# Minibinder replacements against a Pseudonocardia DUF6194 protein

The target is a DUF6194 domain-containing protein from Pseudonocardia, and the sequence used may be a single domain of it.

Target sequence: MDIASIRQHIVDTHPGTSVLEAHGDLYFVHDPARDLPPERQLPWATIVTSDAHDTASRLDRPGVFRLNLGLPKALFADLWPDDAEHDPTALDVLVPHPVYGPMHWVAVLNPDTTWPAVRDLLAHAHALAERKYANASRRRDGA

The starting design is an 80-residue minibinder: MEKPDKITVTITSTSGSIAELYKELKKLVYELIKNGMDEYDAYNLLMLLAMHASRYEYNGGDITLTFDKDVLDYFDDDDD

Structure prediction before any mutation:
Amino acid sequence: MDIASIRQHIVDTHPGTSVLEAHGDLYFVHDPARDLPPERQLPWATIVTSDAHDTASRLDRPGVFRLNLGLPKALFADLWPDDAEHDPTALDVLVPHPVYGPMHWVAVLNPDTTWPAVRDLLAHAHALAERKYANASRRRDGA
Amino acid sequence: MEKPDKITVTITSTSGSIAELYKELKKLVYELIKNGMDEYDAYNLLMLLAMHASRYEYNGGDITLTFDKDVLDYFDDDDD
Repeated sequence: MDIASIRQHIVDTHPGTSVLEAHGDLYFVHDPARDLPPERQLPWATIVTSDAHDTASRLDRPGVFRLNLGLPKALFADLWPDDAEHDPTALDVLVPHPVYGPMHWVAVLNPDTTWPAVRDLLAHAHALAERKYANASRRRDGA
Repeated sequence: MEKPDKITVTITSTSGSIAELYKELKKLVYELIKNGMDEYDAYNLLMLLAMHASRYEYNGGDITLTFDKDVLDYFDDDDD
């Protein structure tokens, strides 16, 4: 899967998703009313293409990118029940996010054979974002 | 200070480099964790700061973001 195909899949199959771009990176935010202020535009998935954020995945290699997504806590725990070592530089391997793993984020470089599994995880990440959005909307409207 | 009603962050960078900005943001967040901020909240803050800082032009100027209680409560919605 290339970046354009992953972007198109995310947008086409996850209602309410907005795409924000900065310096070659993509941020996918659940904003169905398109009215969230910047402080509430929390991404549920990202695609990064450089080592500007961190150097853990060696994104300085031509054509290498990292797809990142935030999972529910229980699902994240099911993926890695043990404290095994992970190689965040490996292509087409699902790993805990090297920085945001404590928030239950996962990462994969250039998904290929892993794409069917990653696609299913994206649906879970989007459902989590929808729940957070709905909860926040109830708090704002709680009059 | 477990759950403030509002957090305001101002970042002043003299480098103009995105990589240097992220380095400073990570230092801030790690100090917050060291001083007792919940790790999950601190990493959510880092992600929001990093995303919005990368969307603004920064050439040694200030970036100010304000997170009210609604945003801070949003961080807690992750748990089942």

The site spans helices, strands and loops of the target. It includes nonpolar and aromatic residues (Y27, L42, P43, Y100, M103, W105), histidines (H23, H53) and charged residues (E39, R40, K132, R139). All structures and effects on binding here are computed, not measured, and may be mistaken.

Each step makes one replacement in the parent, the best binder so far, and is compared with it.

## Step 1: A19→I

A19→I leaves the modelled interaction about as strong, and the parent stays. In the binder's first helix, alanine only grazes target A52, while isoleucine rests against it. The fuller contact brings no evident gain.

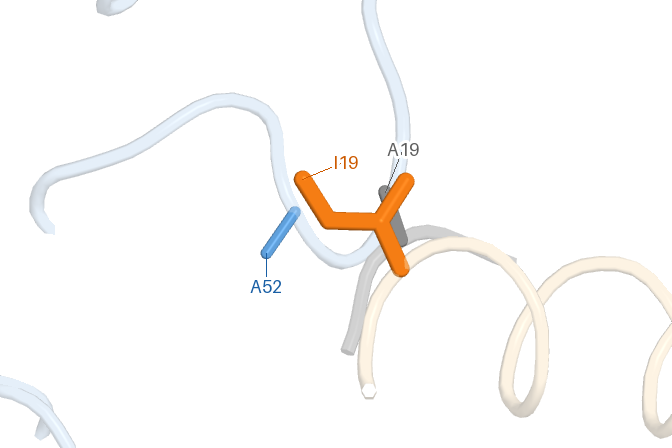
A19→I beside target A52, with the old side chain gray, the new one orange and target residues blue. Throughout, dashed lines are the polar contacts of just the one model drawn; the text goes by what most predictions agree on, which may be fewer bonds.

## Step 2: N44→A

The predicted effect of N44→A is positive, and the variant becomes the parent. Both side chains, in the binder's second helix, lie against target M103. Alanine may suit this spot because it is small, favors helix and puts no polar amide beside methionine. Nearby contacts shift too: binder S54 gains target Y27, while binder L48 loses target L42.

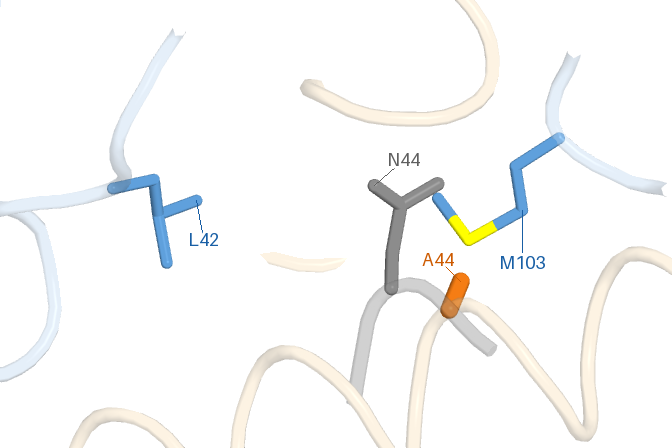
N44→A with target L42 and M103.

## Step 3: Y22→K

With Y22→K the design is less likely to bind, by the model, so the parent stands. The first-helix tyrosine covers target A52 and H53. Lysine touches and hydrogen-bonds to H53 but leaves A52, and binder K26 loses its bond to the H53 backbone. A broad ring seems to serve this loop better than a flexible, charged chain.

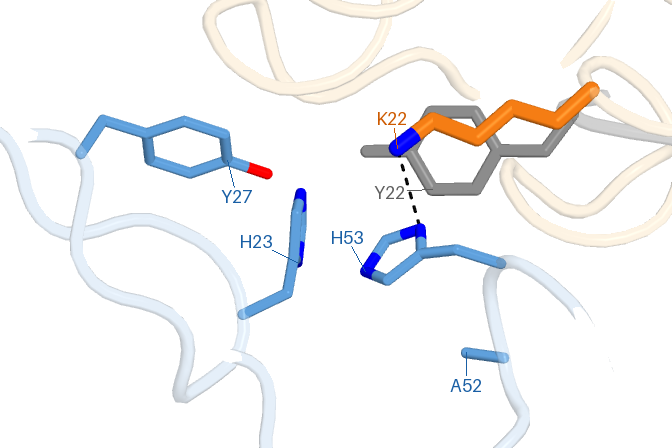
Y22→K with target H23, Y27, A52 and H53.

## Step 4: D73→Q

D73→Q is about level by the score and is not adopted. The aspartate, in the binder's third helix, leans on target R139. Glutamine keeps that contact and adds a hydrogen bond, but gives up the negative charge beside the arginine, which may offset the gain.

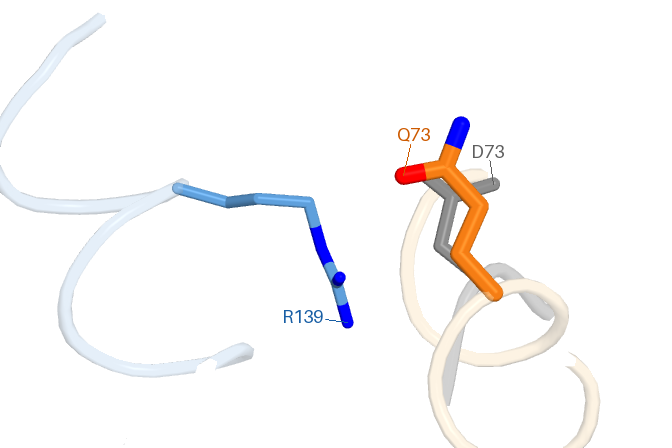
D73→Q with target R139.

## Step 5: A44→V

The modelled interaction gets weaker with A44→V, and alanine stays. Valine still meets target M103, and binder L48 even regains target L42, so the contacts do not explain the decline. Since alanine outperforms both asparagine and valine, small size or helix preference probably matters here.

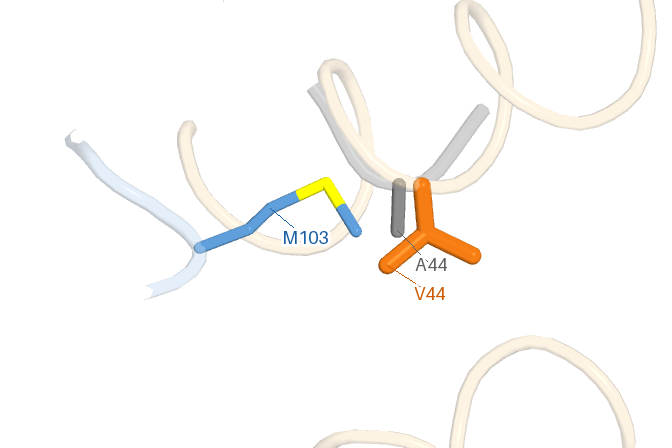
A44→V with target M103.

## Step 6: M47→V

M47→V has a strongly negative predicted effect and is dropped. From the binder's second helix, methionine reaches target Y100, M103 and W105, whereas valine reaches only Y100. A long, pliable side chain appears necessary to fill this hydrophobic patch.

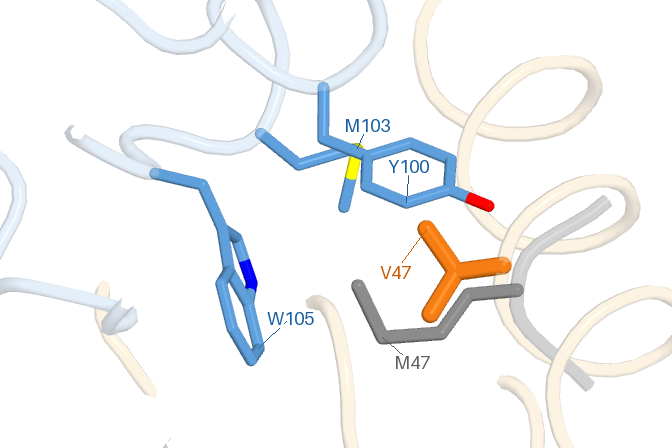
M47→V with target Y100, M103 and W105.

## Step 7: S54→P

S54→P is inferior by the score, so serine remains. At this second-helix position, both residues make a backbone hydrogen bond to target H23. Proline trades serine's contact with target Y27 for one with H23, and binder A19 and K26 lose target A52 and H53, respectively. The rigid ring may shift how the binder sits.

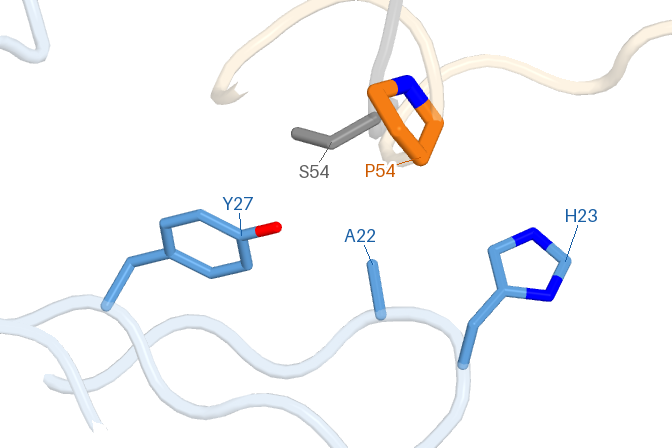
S54→P with target A22, H23 and Y27.

## Step 8: M47→P

By the model, M47→P makes binding far less likely, and the parent is kept. The variant cannot be placed reliably on the target, so its contacts are unknown. Like valine, proline lacks methionine's reach toward target Y100, M103 and W105, and it probably also disrupts the helix.

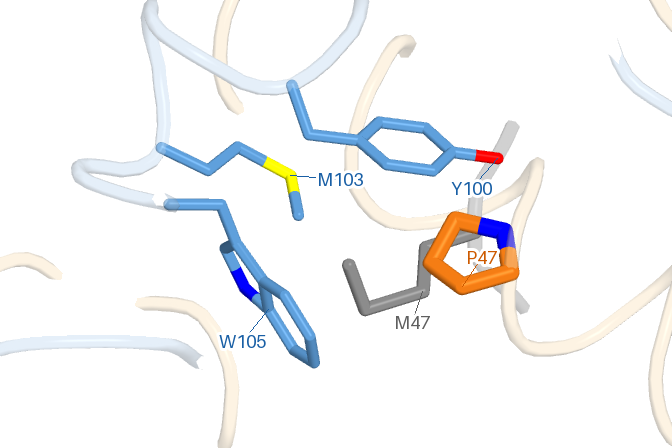
M47→P with target Y100, M103 and W105.

## Step 9: Y56→F

The predicted effect of Y56→F is neutral, and tyrosine stays. This binder loop residue hydrogen-bonds to target H23 through its backbone, as phenylalanine also does. The hydroxyl therefore looks dispensable.

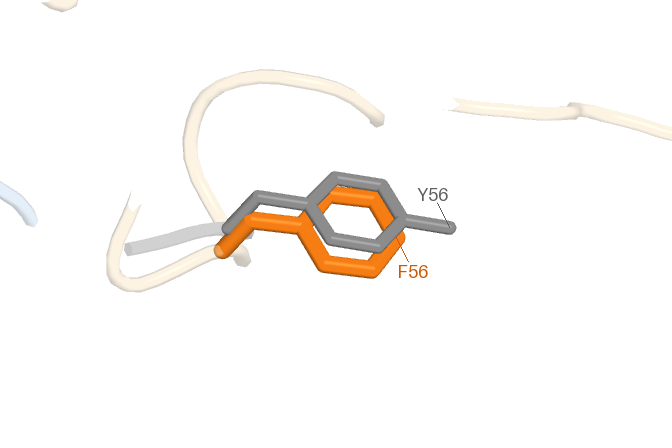
Y56→F, with no target residue near enough to be drawn.

## Step 10: Y43→E

Y43→E weakens the modelled interaction and is set aside. The second-helix tyrosine lies across target V99, P102 and M103, and glutamate retains P102 and M103 but not V99. Binder I18 also loses target H23, and binder Y22 leaves target A52 and H53. A carboxylate is probably costly to bury against such a nonpolar surface.

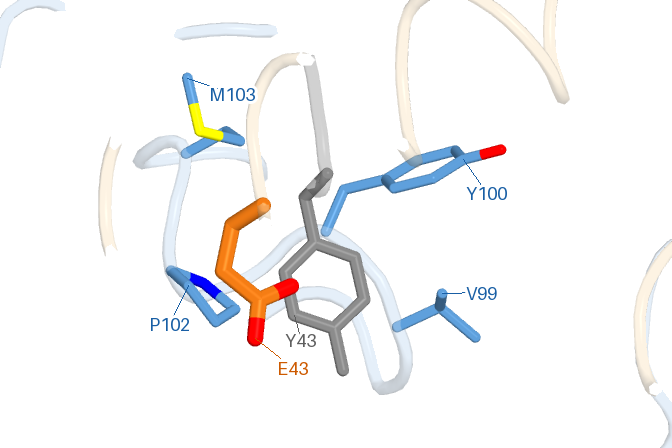
Y43→E with target V99, Y100, P102 and M103.

## Step 11: R55→G

After R55→G the design is less likely to bind, by the model, and arginine is retained. In the binder's second helix, it rests on target P38 and hydrogen-bonds to target Q41. Glycine does neither and only brushes target A22 and H23. Losing those contacts, perhaps along with some helix stability, plausibly accounts for the drop.

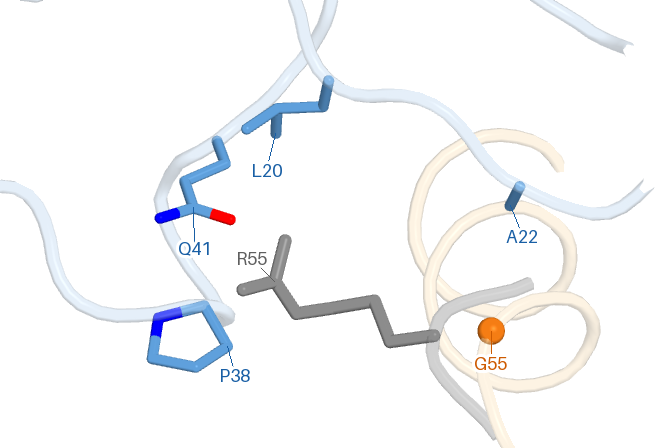
R55→G with target L20, A22, P38 and Q41.

## Step 12: L48→I

The modelled interaction gets much stronger with L48→I, which is carried forward alongside A44. The second-helix leucine only skims target E39 and L42, while isoleucine settles against L42. Binder D68 and V71 gain contacts with target E39, and binder D73 forms a backbone hydrogen bond to target R139. The different branching may seat this whole side of the binder better.

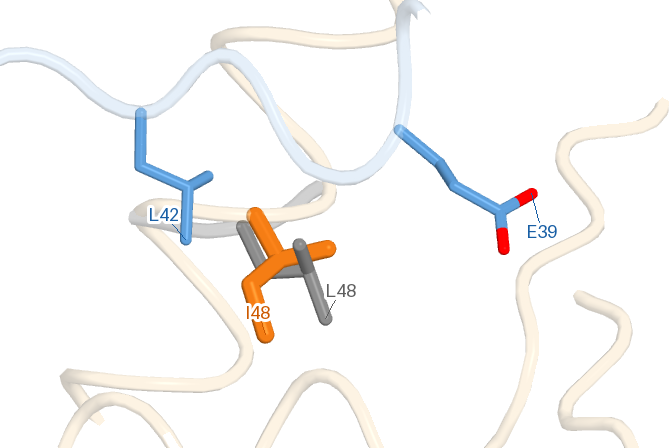
L48→I with target E39 and L42.

## Step 13: Y43→L

Y43→L is superior by the score and joins A44 and I48 in the parent. Leucine gives up tyrosine's contact with target V99 but holds target Y100, P102 and M103. Glutamate also lacked V99 and fared worse, which suggests that nonpolar character matters more than reach.

The binder's terminal D80 also gains target K73, H104 and a salt bridge to K132. Binder I48 loses target L42, so that contact alone may not explain the previous gain.

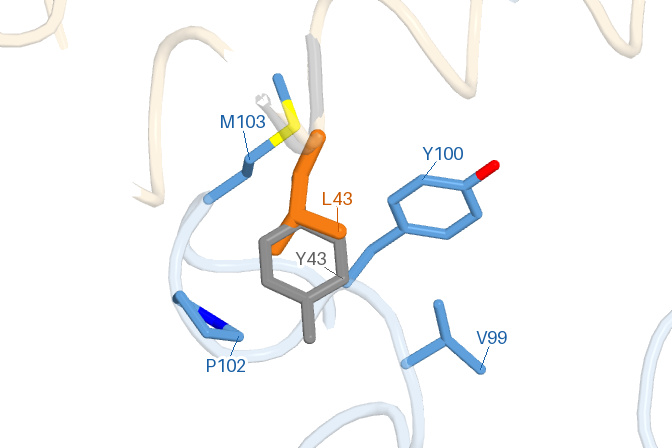
Y43→L with target V99, Y100, P102 and M103.

## Step 14: Y58→E

For Y58→E the predicted effect is sharply negative, and the parent stands. This binder loop tyrosine has no lasting contact with the target, whereas glutamate touches target A22 and H23 and hydrogen-bonds to the H23 backbone. However, binder I18 loses target H23, binder S54 its bond to target Y27, and binder R55 its contact with target P38. The new contacts may come at the price of a poorer overall fit.

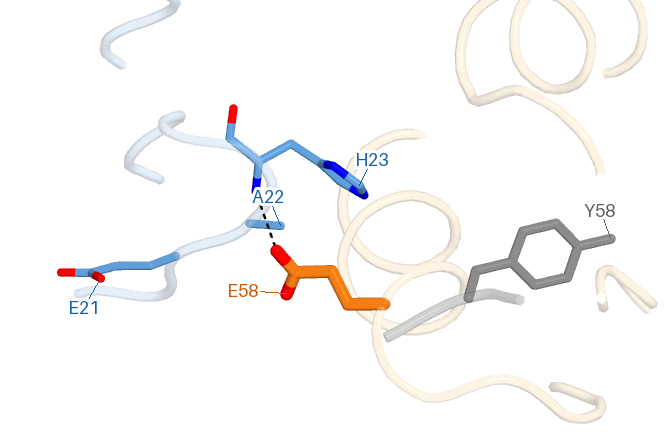
Y58→E with target E21, A22 and H23, the old binder laid onto the new pose.

## Step 15: T66→I

T66→I is far inferior by the score and is discarded. Threonine, in the binder's second strand, makes only glancing contact with target E39, and the variant yields no dependable bound arrangement. So slight a contact does not explain so large a loss.

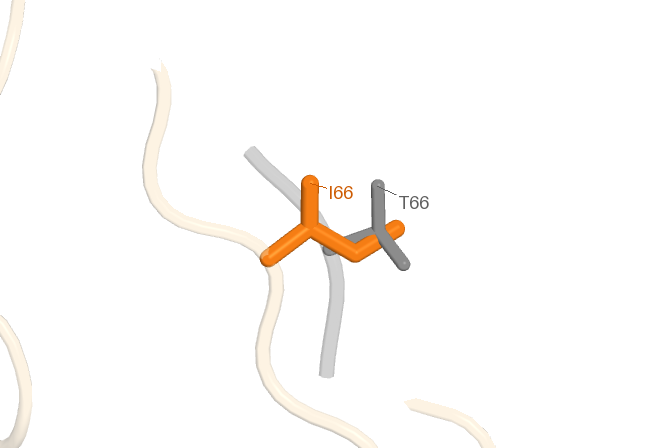
T66→I laid onto the earlier design's pose, with no target residue near enough to be drawn.

## Step 16: V71→D

V71→D gives a weaker modelled interaction, so valine stays. From the binder's third helix, it nestles against target E39 and R40. Aspartate swaps this for a salt bridge to R40, and binder D68 loses its backbone bond to target E39. With binder D68 and D70 already pairing with R40, another acid may add little and crowd like charges together.

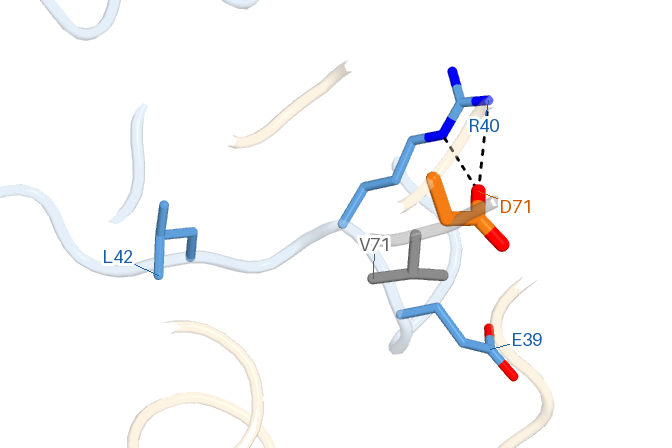
V71→D with target E39, R40 and L42.

## Step 17: R55→L

The design is much less likely to bind with R55→L, by the model, and the parent is unchanged. Here arginine touches and hydrogen-bonds to both target Q41 and P38, the latter through the target's backbone. Leucine lies against target L20 and A22 instead, and binder S54 loses its bonds to target H23 and Y27. As with glycine, a long hydrogen-bond donor seems to be what is missing.

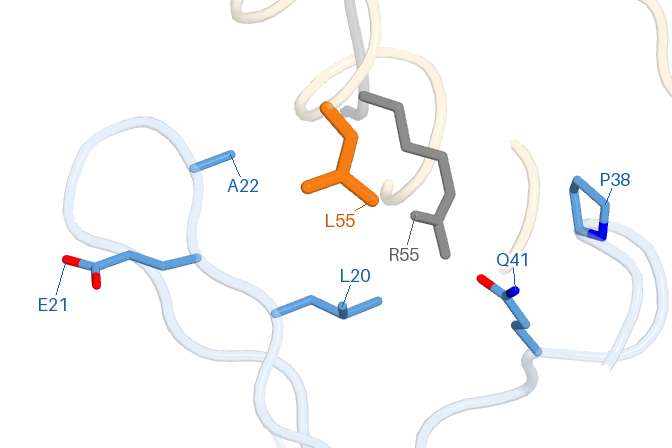
R55→L with target L20, E21, A22, P38 and Q41.

## Step 18: E57→V

E57→V has a large negative predicted effect and is not kept. The binder loop glutamate only just reaches target H23, and valine makes no stable contact. Binder Y22, K26 and S54 lose contacts with target A52, H53 and Y27, respectively. The residue's own contacts explain little, though a change in loop shape is possible.

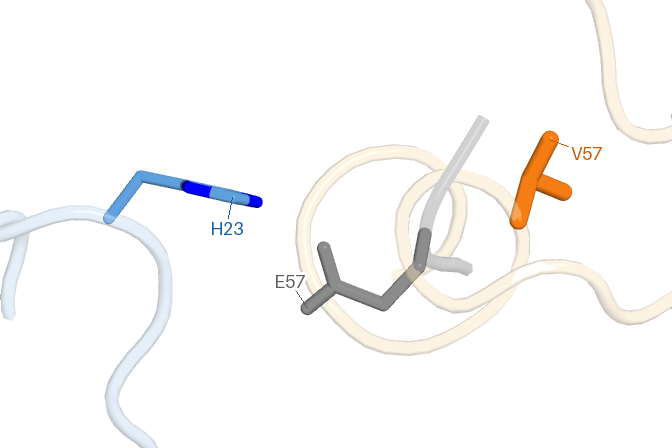
E57→V with target H23.

## The resulting design

The best design carries N44→A, L48→I and Y43→L. It is far superior to the start by the score, and its interface is predicted with confidence.

Final sequence: MEKPDKITVTITSTSGSIAELYKELKKLVYELIKNGMDEYDALALLMILAMHASRYEYNGGDITLTFDKDVLDYFDDDDD

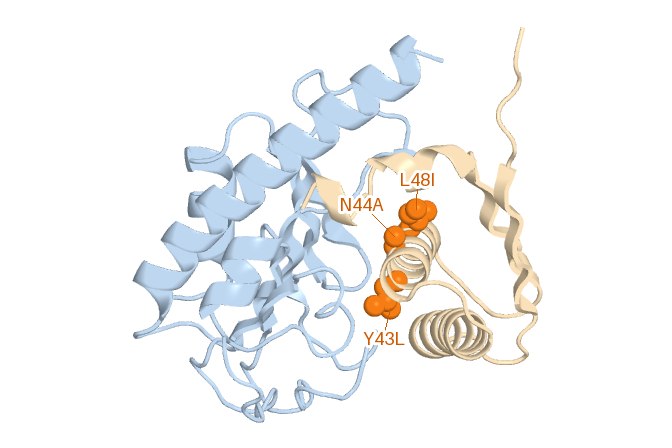
The final complex, with the target pale blue, the binder pale orange and side chains that differ from the start as orange spheres.

## What the target wants from a binder

The predictions favor a mostly nonpolar face on the binder's second helix. That means long, flexible M47 toward target Y100 and W105, leucine at 43 against target Y100, P102 and M103, a small alanine at 44, and isoleucine rather than leucine at 48.

Around that face, they favor aromatic Y22 over target A52 and H53, serine at 54 near target H23 and Y27, hydrogen-bonding R55 toward target P38 and Q41, and nonpolar V71 against target E39 and R40. Acidic binder residues at 68, 70 and the tail pair with target R40, K73, K132 and R139, though no step tests those salt bridges directly.

The predictions disfavor charge at binder positions 22, 43 and 71, proline at 47 or 54, and shorter side chains at 47 or 55. Binder E57, Y58 and T66 are best left alone despite their scant contacts, while positions 19, 56 and 73 tolerate the replacements tried. An added hydrogen bond or salt bridge is not enough to improve predicted binding when the surrounding fit suffers.